# Fitting an antibody to a phage tail assembly chaperone

How can a binder cover exposed aliphatic and aromatic side chains while satisfying the charges and backbone groups mixed in among them? That is the problem posed by this patch of helices and loops on a bacterial entry in the phage tail assembly chaperone family (E, or 41 or 14). Burying nonpolar surface is generally favorable, but a polar group taken out of water needs a new partner.

Target sequence: MAYQIEVKQIKPFPVAEFEVTVSGKTQTTHIVSLEESYFKKLTEGRITAEKLVYLSFEFLLDREPNTSILKRFNLREINHYFPEYENEIVTMF

Starting antibody Fv: VH: EVQLVESGGGVVQPGGSLRLSCAASGFSFRSAILSWIRQAPGKGLEWVSGIQRGSGKTYYRDSVKGRFTISRDNSRKTLYLQMNSLRAEDTAVYYCARDLILSGDVPTLLYWGQGTTVTVSS VL: DIVMTQTPLSLPVTPGEPASISCRSNQDLLDSDGDNRLEWYLQKPGQSPRLLIYKASDRASGVPDRFSGSGAGTDFTLRISRVEAEDVGVYYCMQSLEYPLTFGQGTKVDIK

Predicted complex (target, then binder):
Amino acid sequence: MAYQIEVKQIKPFPVAEFEVTVSGKTQTTHIVSLEESYFKKLTEGRITAEKLVYLSFEFLLDREPNTSILKRFNLREINHYFPEYENEIVTMF
Amino acid sequence: EVQLVESGGGVVQPGGSLRLSCAASGFSFRSAILSWIRQAPGKGLEWVSGIQRGSGKTYYRDSVKGRFTISRDNSRKTLYLQMNSLRAEDTAVYYCARDLILSGDVPTLLYWGQGTTVTVSS
Amino acid sequence: DIVMTQTPLSLPVTPGEPASISCRSNQDLLDSDGDNRLEWYLQKPGQSPRLLIYKASDRASGVPDRFSGSGAGTDFTLRISRVEAEDVGVYYCMQSLEYPLTFGQGTKVDIK
Repeated sequence: MAYQIEVKQIKPFPVAEFEVTVSGKTQTTHIVSLEESYFKKLTEGRITAEKLVYLSFEFLLDREPNTSILKRFNLREINHYFPEYENEIVTMF
Repeated sequence: EVQLVESGGGVVQPGGSLRLSCAASGFSFRSAILSWIRQAPGKGLEWVSGIQRGSGKTYYRDSVKGRFTISRDNSRKTLYLQMNSLRAEDTAVYYCARDLILSGDVPTLLYWGQGTTVTVSS
Repeated sequence: DIVMTQTPLSLPVTPGEPASISCRSNQDLLDSDGDNRLEWYLQKPGQSPRLLIYKASDRASGVPDRFSGSGAGTDFTLRISRVEAEDVGVYYCMQSLEYPLTFGQGTKVDIK
């Protein structure tokens, strides 16, 4: 299924928050928290935080419909559910 | 679209066996936490058993331990419940359910099948 | 096992009026991440249960905003701000803190 993903930062670091709108058959909105330490660990400065969140939703939507994704979650939780996440996401930068 | 379809219900005598199946589509089956929930006629919901992501750990309510076995076949995208030594109290509609992703290792039950009916009577 | 107790068990309602259902647990449902592991489900007549609320207050996708959840620890409330005819059915709370998952007894909401 093709999705459109829009990411808007709504709170600054050290625990940033992003409003993510996913448009498909239905529209869903998610609030994603991102700790600065995790952002730096994962990206090493290679991309923006908004881009990381965007790519992370591409990863999730390749595996799950938007309606199955938690409304509010911390980005670090993705790797617990999908152990390949941290390795794959760095290849998408 | 997410689908969960239970099958294998029927009428069986006490002490008998049945195997329930739940065929799944529309999501990453291997990454899902899967559960069986039952509802006796006119009664409330009762969690029966669960199985963790992957080839993960299994969990049972005390009253079915040793009699029921939950399993998953990730390649066939199918959840199973083998029910042995059935008792009248096991009479219920049995639902399969899967988690809301990112909700934790103990699931929130997002998607439910339509249920399959098990009747244990002599 | 965590015991979930719902009140009332039967709730006759008039469409357009608010409704509230209480759920109490015999132990604290707060997890190590600070989330209250309490869900609400609706089972409409002849249907499978549907998730309404998770983590005590978050609405599942597609659930109307007239449904809201509140509470923490051991005391939780589901509120319907204006009941509609389609809201009839049995409402269950469930804890998702630990196995075995356990449900309340259910609250039957029906039109007077």

HC and LC mark the antibody's heavy and light chains, and numbering is sequential along each chain, following no antibody scheme. Each step is compared with the baseline, the best design so far. All structures and outcomes here come from computation, and none from experiment.

In the starting model, HC CDR-H3 lies across the site, with HC I101 forming backbone hydrogen bonds to target S68 and L70. The other HC loops and the region around LC CDR-L2 add further contacts.

1. Does HC L102Y/S103G/Y111E hurt predicted binding? Yes, badly. In the baseline, HC L102 rests against target L70, F73, E77 and Y81, the HC S103 backbone hydrogen-bonds to target Y81, and HC Y111 meets target T67 and S68. The variant cannot be placed reliably. A bulkier ring, a looser backbone or a new charge could each be responsible.

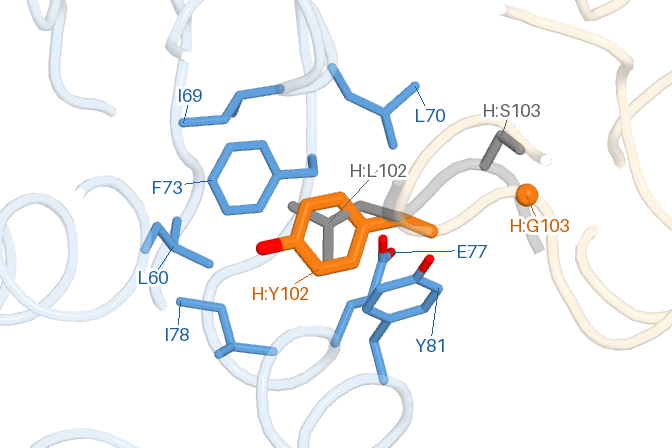
HC L102Y/S103G is shown near target L70, F73 and Y81, with old side chains gray, new ones orange and target residues blue. Dashes in these pictures mark polar contacts in a single prediction; the text counts only contacts that most of the models share.

2. True or false: HC G26N/R98K/Y111L would outperform the baseline in modelled binding? False, the two roughly tie, and the baseline stays. HC K98 preserves the salt bridge to target E64. HC N26 loses a glancing touch on target P65, and HC L111 gives up the tyrosine's contacts with target T67 and S68, which suggests that these are dispensable.

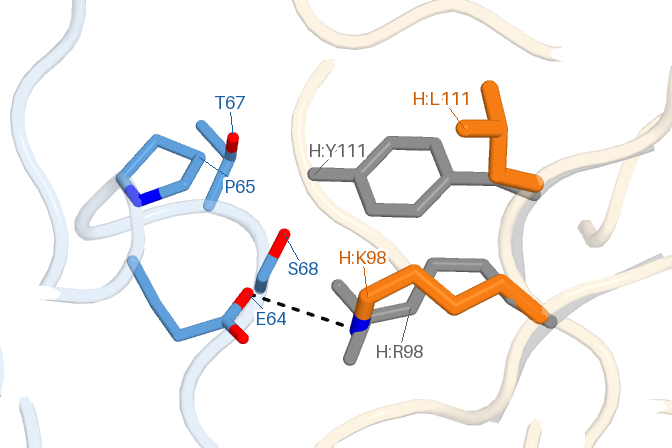
HC R98K/Y111L is shown with target E64, P65, T67 and S68.

3. What is the predicted effect of HC G26Y/S28W/L102W on binding? Negative, and strongly so. Large rings replace a glycine beside target P65, a serine whose backbone bonds to target R63, and the leucine against target F73 and Y81. No dependable complex emerges. Crowding is plausible, though it cannot be traced to one ring.

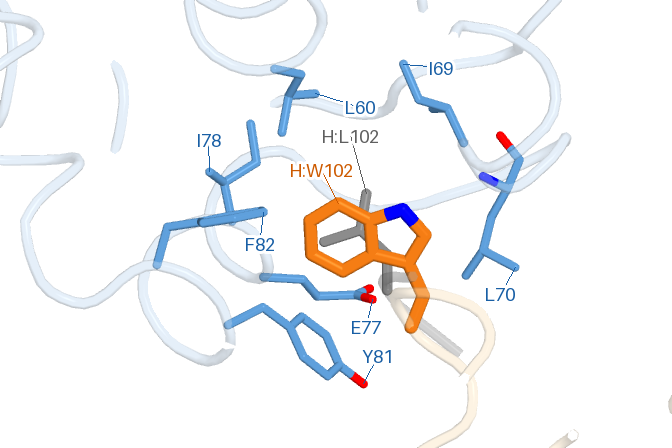
HC L102W appears among target L60, L70, I78 and Y81.

4. What does HC S103M do to computed binding? It leaves it essentially unchanged and is not kept. The backbone hydrogen bond to target Y81 gives way to methionine packing against target L70, apparently an even trade.

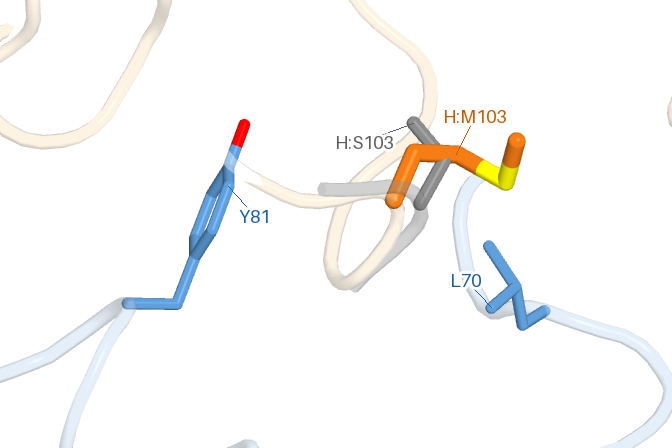
HC S103M is drawn beside target L70 and Y81.

5. Does HC S28G/S31G/L110Y hurt expected binding? Yes, severely. The original residues contact target R63, F82 and S68, respectively, whereas the variant's position is uncertain. The glycines may loosen HC CDR-H1, or tyrosine may fit poorly against target S68.

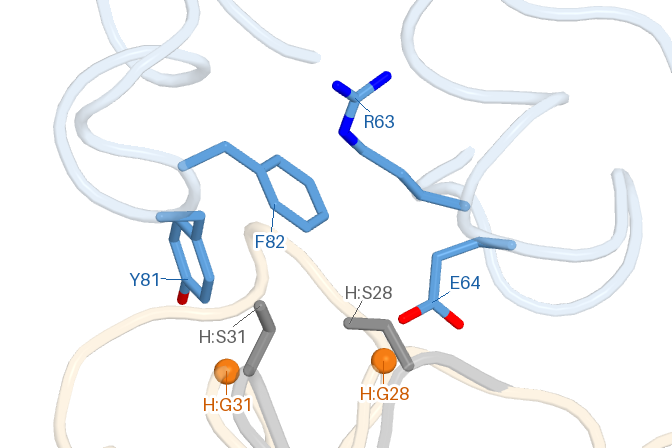
HC S28G/S31G is shown with target R63, E64, Y81 and F82.

6. True or false: HC D99Q/L102S/D105Y would beat the baseline in predicted binding? False, it falls far short. In the baseline, HC D99 grazes target Y81, HC L102 covers a largely nonpolar patch, and HC D105 hydrogen-bonds to target H80. The variant has no trustworthy placement. Serine would be a poor cover for that patch, but the other replacements may share the blame.

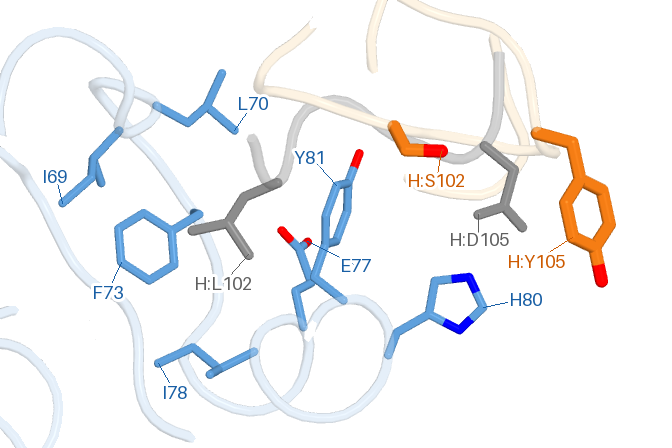
HC L102S/D105Y is laid onto the baseline's pose near target L70, F73, H80 and Y81.

7. How does HC S28K/I101K with LC R59D affect modelled binding? Negatively, by a wide margin. HC I101 normally nestles among target E64, I69, Y81 and F82, where burying a lysine could be costly. LC R59D might relieve repulsion from target K71, but without a reliable complex neither idea can be checked.

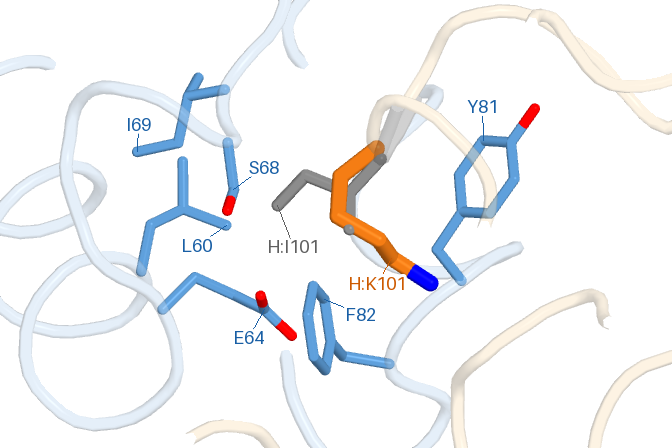
HC I101K appears among target E64, I69, Y81 and F82.

8. What does HC F27I/A32S/S103A do to predicted binding? It enhances it, and this variant becomes the baseline. HC I27 still only brushes target R63 and E64, HC S32 makes no lasting contact, and HC A103 keeps the backbone bond to target Y81, which needs no serine hydroxyl. Nearby, HC S28 gains packing against target F82. HC CDR-H1 may settle differently, but no single replacement can take the credit.

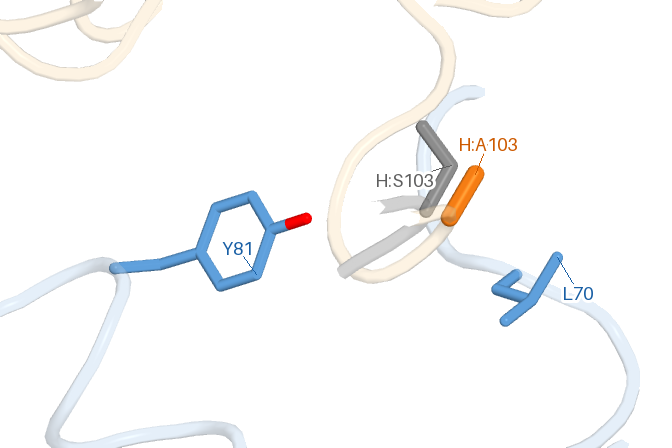
HC S103A is drawn beside target L70 and Y81.

9. Does HC S28Y/S31M/R98H hurt computed binding? Yes, greatly. Both serines lie against target F82, where larger side chains may not fit. Histidine, mostly neutral, is also an unlikely substitute in the salt bridge from HC R98 to target E64. The model finds no convincing arrangement.

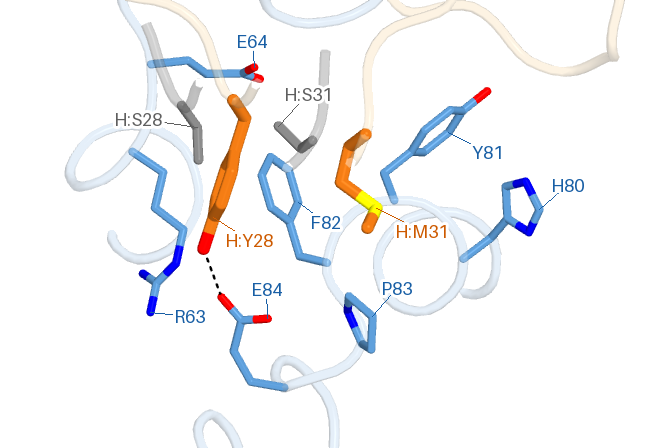
HC S28Y/S31M is shown with target R63, E64, F82 and E84.

10. True or false: HC G104K would outperform the baseline in expected binding? False, it does far worse. The glycine backbone hydrogen-bonds to target Y81, and with lysine the antibody no longer docks reliably. The loop, with its present neighboring residues, may have trouble accommodating a long side chain.

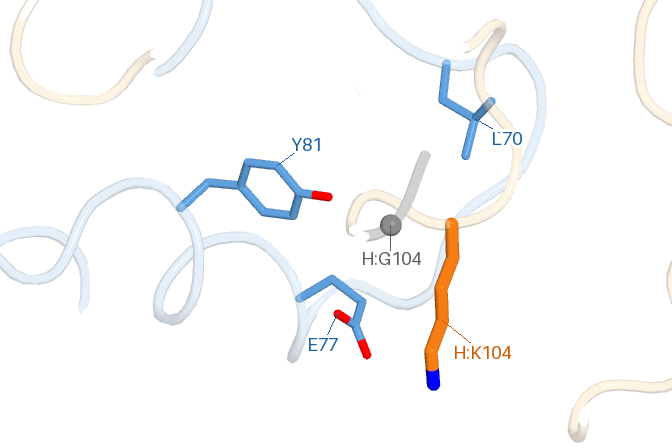
HC G104K is laid onto the baseline's pose near target L70, E77 and Y81.

11. What is the predicted effect of HC R53T on binding? Negative, and the loss is large. HC R53 hydrogen-bonds to target H80 and leans on target Y81. The variant has no well-defined pose, probably because threonine is too short to reach either partner.

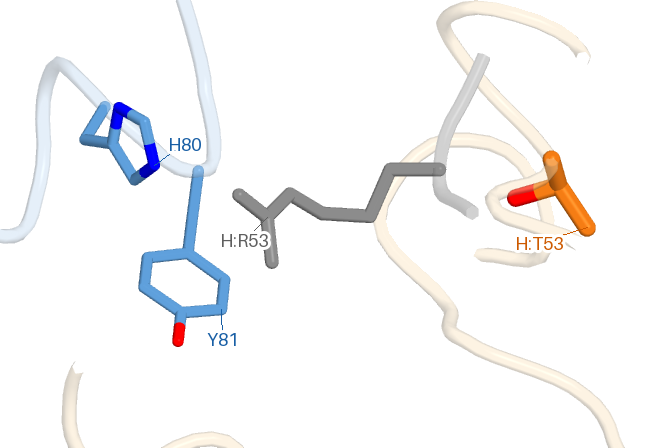
HC R53T is laid onto the baseline's pose beside target H80 and Y81.

12. What does HC S28A/S31T/D105E do to modelled binding? It impairs it sharply. In the baseline, the HC S28 backbone bonds to target R63 and E64, both serines touch target F82, and HC D105 bonds to target H80. These mild replacements leave no credible complex, and the contacts do not explain so large a loss.

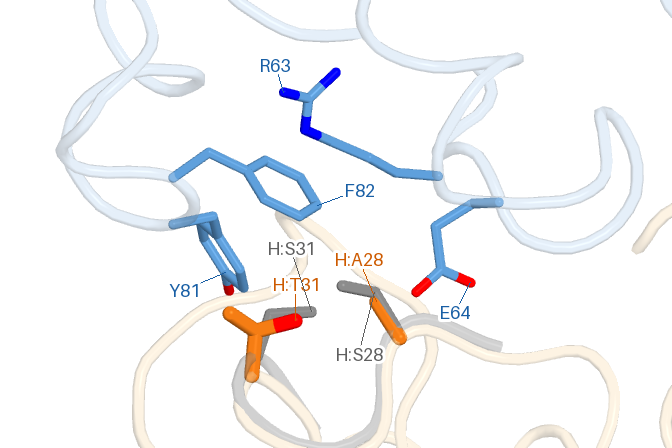
HC S28A/S31T appears with target R63, E64, Y81 and F82.

13. Does HC R98N hurt predicted binding? Yes, heavily. Short, neutral asparagine cannot form the salt bridge to target E64, and the pose becomes uncertain. Since lysine keeps that bridge in the tie of step 2, a long, positive side chain seems to be what matters.

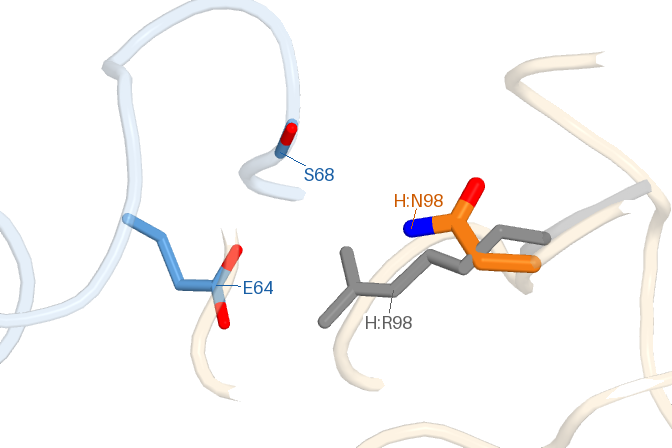
HC R98N is drawn with target E64 and S68.

14. True or false: HC Q52E would outperform the baseline in computed binding? True, and it is carried forward. Neither glutamine nor glutamate makes steady contact with the target. Elsewhere, HC D105 gains packing against target H80, and LC K55 against target L70. The benefit appears indirect, and its mechanism is unclear.

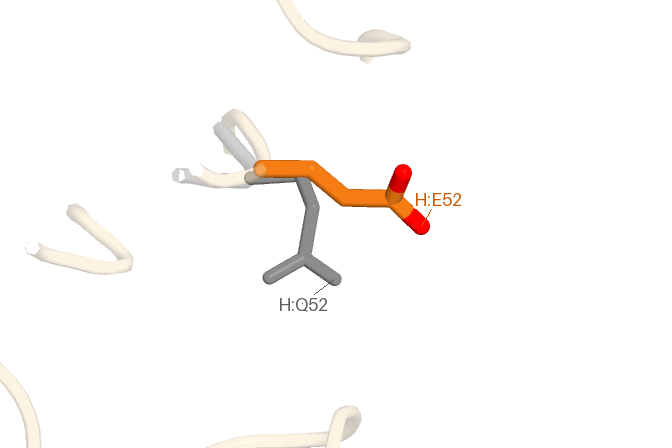
HC Q52E is shown with no target residue close enough to draw.

15. What is the expected effect of HC L100I on binding? Negative, so the baseline stands. Leucine touches target S68, I69 and L70, while isoleucine, branching closer to the backbone, reaches only L70. New contacts from HC R53 to target Y81 and from HC A103 to target L70 apparently fail to compensate in this setting.

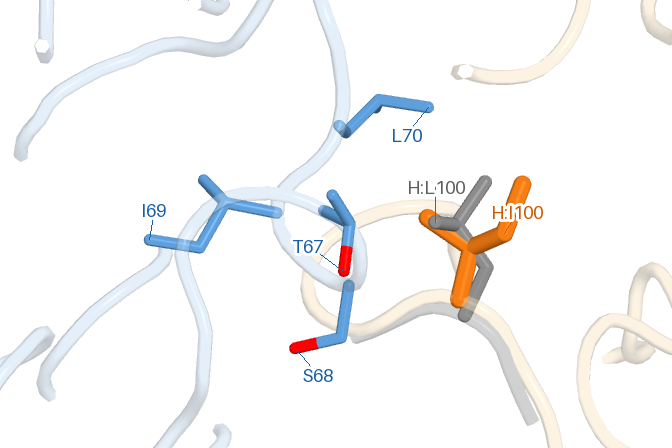
HC L100I appears beside target T67, S68, I69 and L70.

16. What does HC D99N/L100I/G104K do to predicted binding? It enhances it, and all three replacements are kept. HC N99 hydrogen-bonds to target Y81, which aspartate only grazed. HC K104 loses the glycine's bond to that tyrosine, and HC I100 again reaches only target L70. HC I27 gains packing against target E64, HC R53 bonds to the backbone of target H80, and HC L102 loses contact with target L70 and E77. Two replacements that are unfavorable alone thus succeed in company. Asparagine may take over the bond to target Y81 in a rearranged loop, but it is never tested alone.

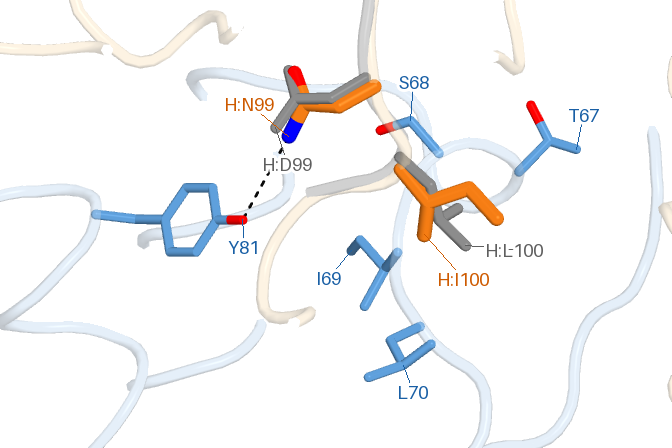
HC D99N/L100I is shown with target S68, I69, L70 and Y81.

The best design overall carries HC F27I/A32S/Q52E/D99N/L100I/S103A/G104K and an unchanged LC. It is predicted to bind far better than the start, with a confidently modelled interface.

Final sequence: VH: EVQLVESGGGVVQPGGSLRLSCAASGISFRSSILSWIRQAPGKGLEWVSGIERGSGKTYYRDSVKGRFTISRDNSRKTLYLQMNSLRAEDTAVYYCARNIILAKDVPTLLYWGQGTTVTVSS VL: DIVMTQTPLSLPVTPGEPASISCRSNQDLLDSDGDNRLEWYLQKPGQSPRLLIYKASDRASGVPDRFSGSGAGTDFTLRISRVEAEDVGVYYCMQSLEYPLTFGQGTKVDIK

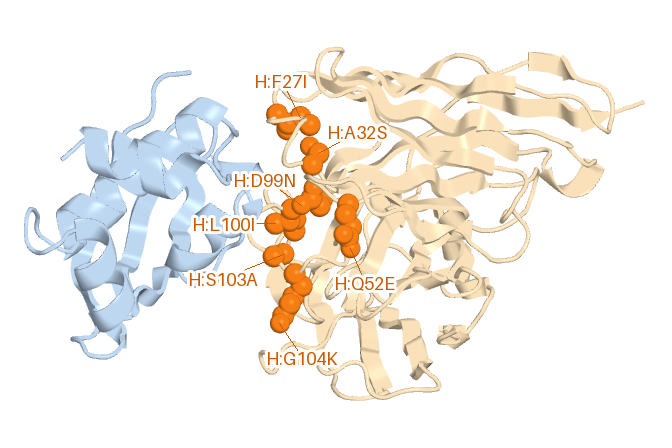
The whole final complex shows the target in pale blue, the antibody in pale orange and side chains that differ from the start as orange spheres.

What does this target want from a binder? The predictions favor an aliphatic center. HC I101 pairs its backbone with target S68 and L70 while lying against target I69, Y81 and F82, and HC L102 meets target L60, F73, I78 and Y81. Around that center, they favor a long, positive side chain at HC 98 for target E64, and arginine at HC 53 for target H80 and Y81. The best model also keeps serines at HC 28 and 31 against target F82, with HC R30 pairing with target E84 and LC Y54 covering target L70 and K71.

The predictions argue most directly against short, neutral residues at HC 53 and 98. Charge at HC 101, aromatic or small polar residues at HC 102, and replacements of the two serines also look risky, although they occur only in combinations. HC I100 and K104 are disfavored singly and favored together with HC N99, so these loop positions are best judged as a group.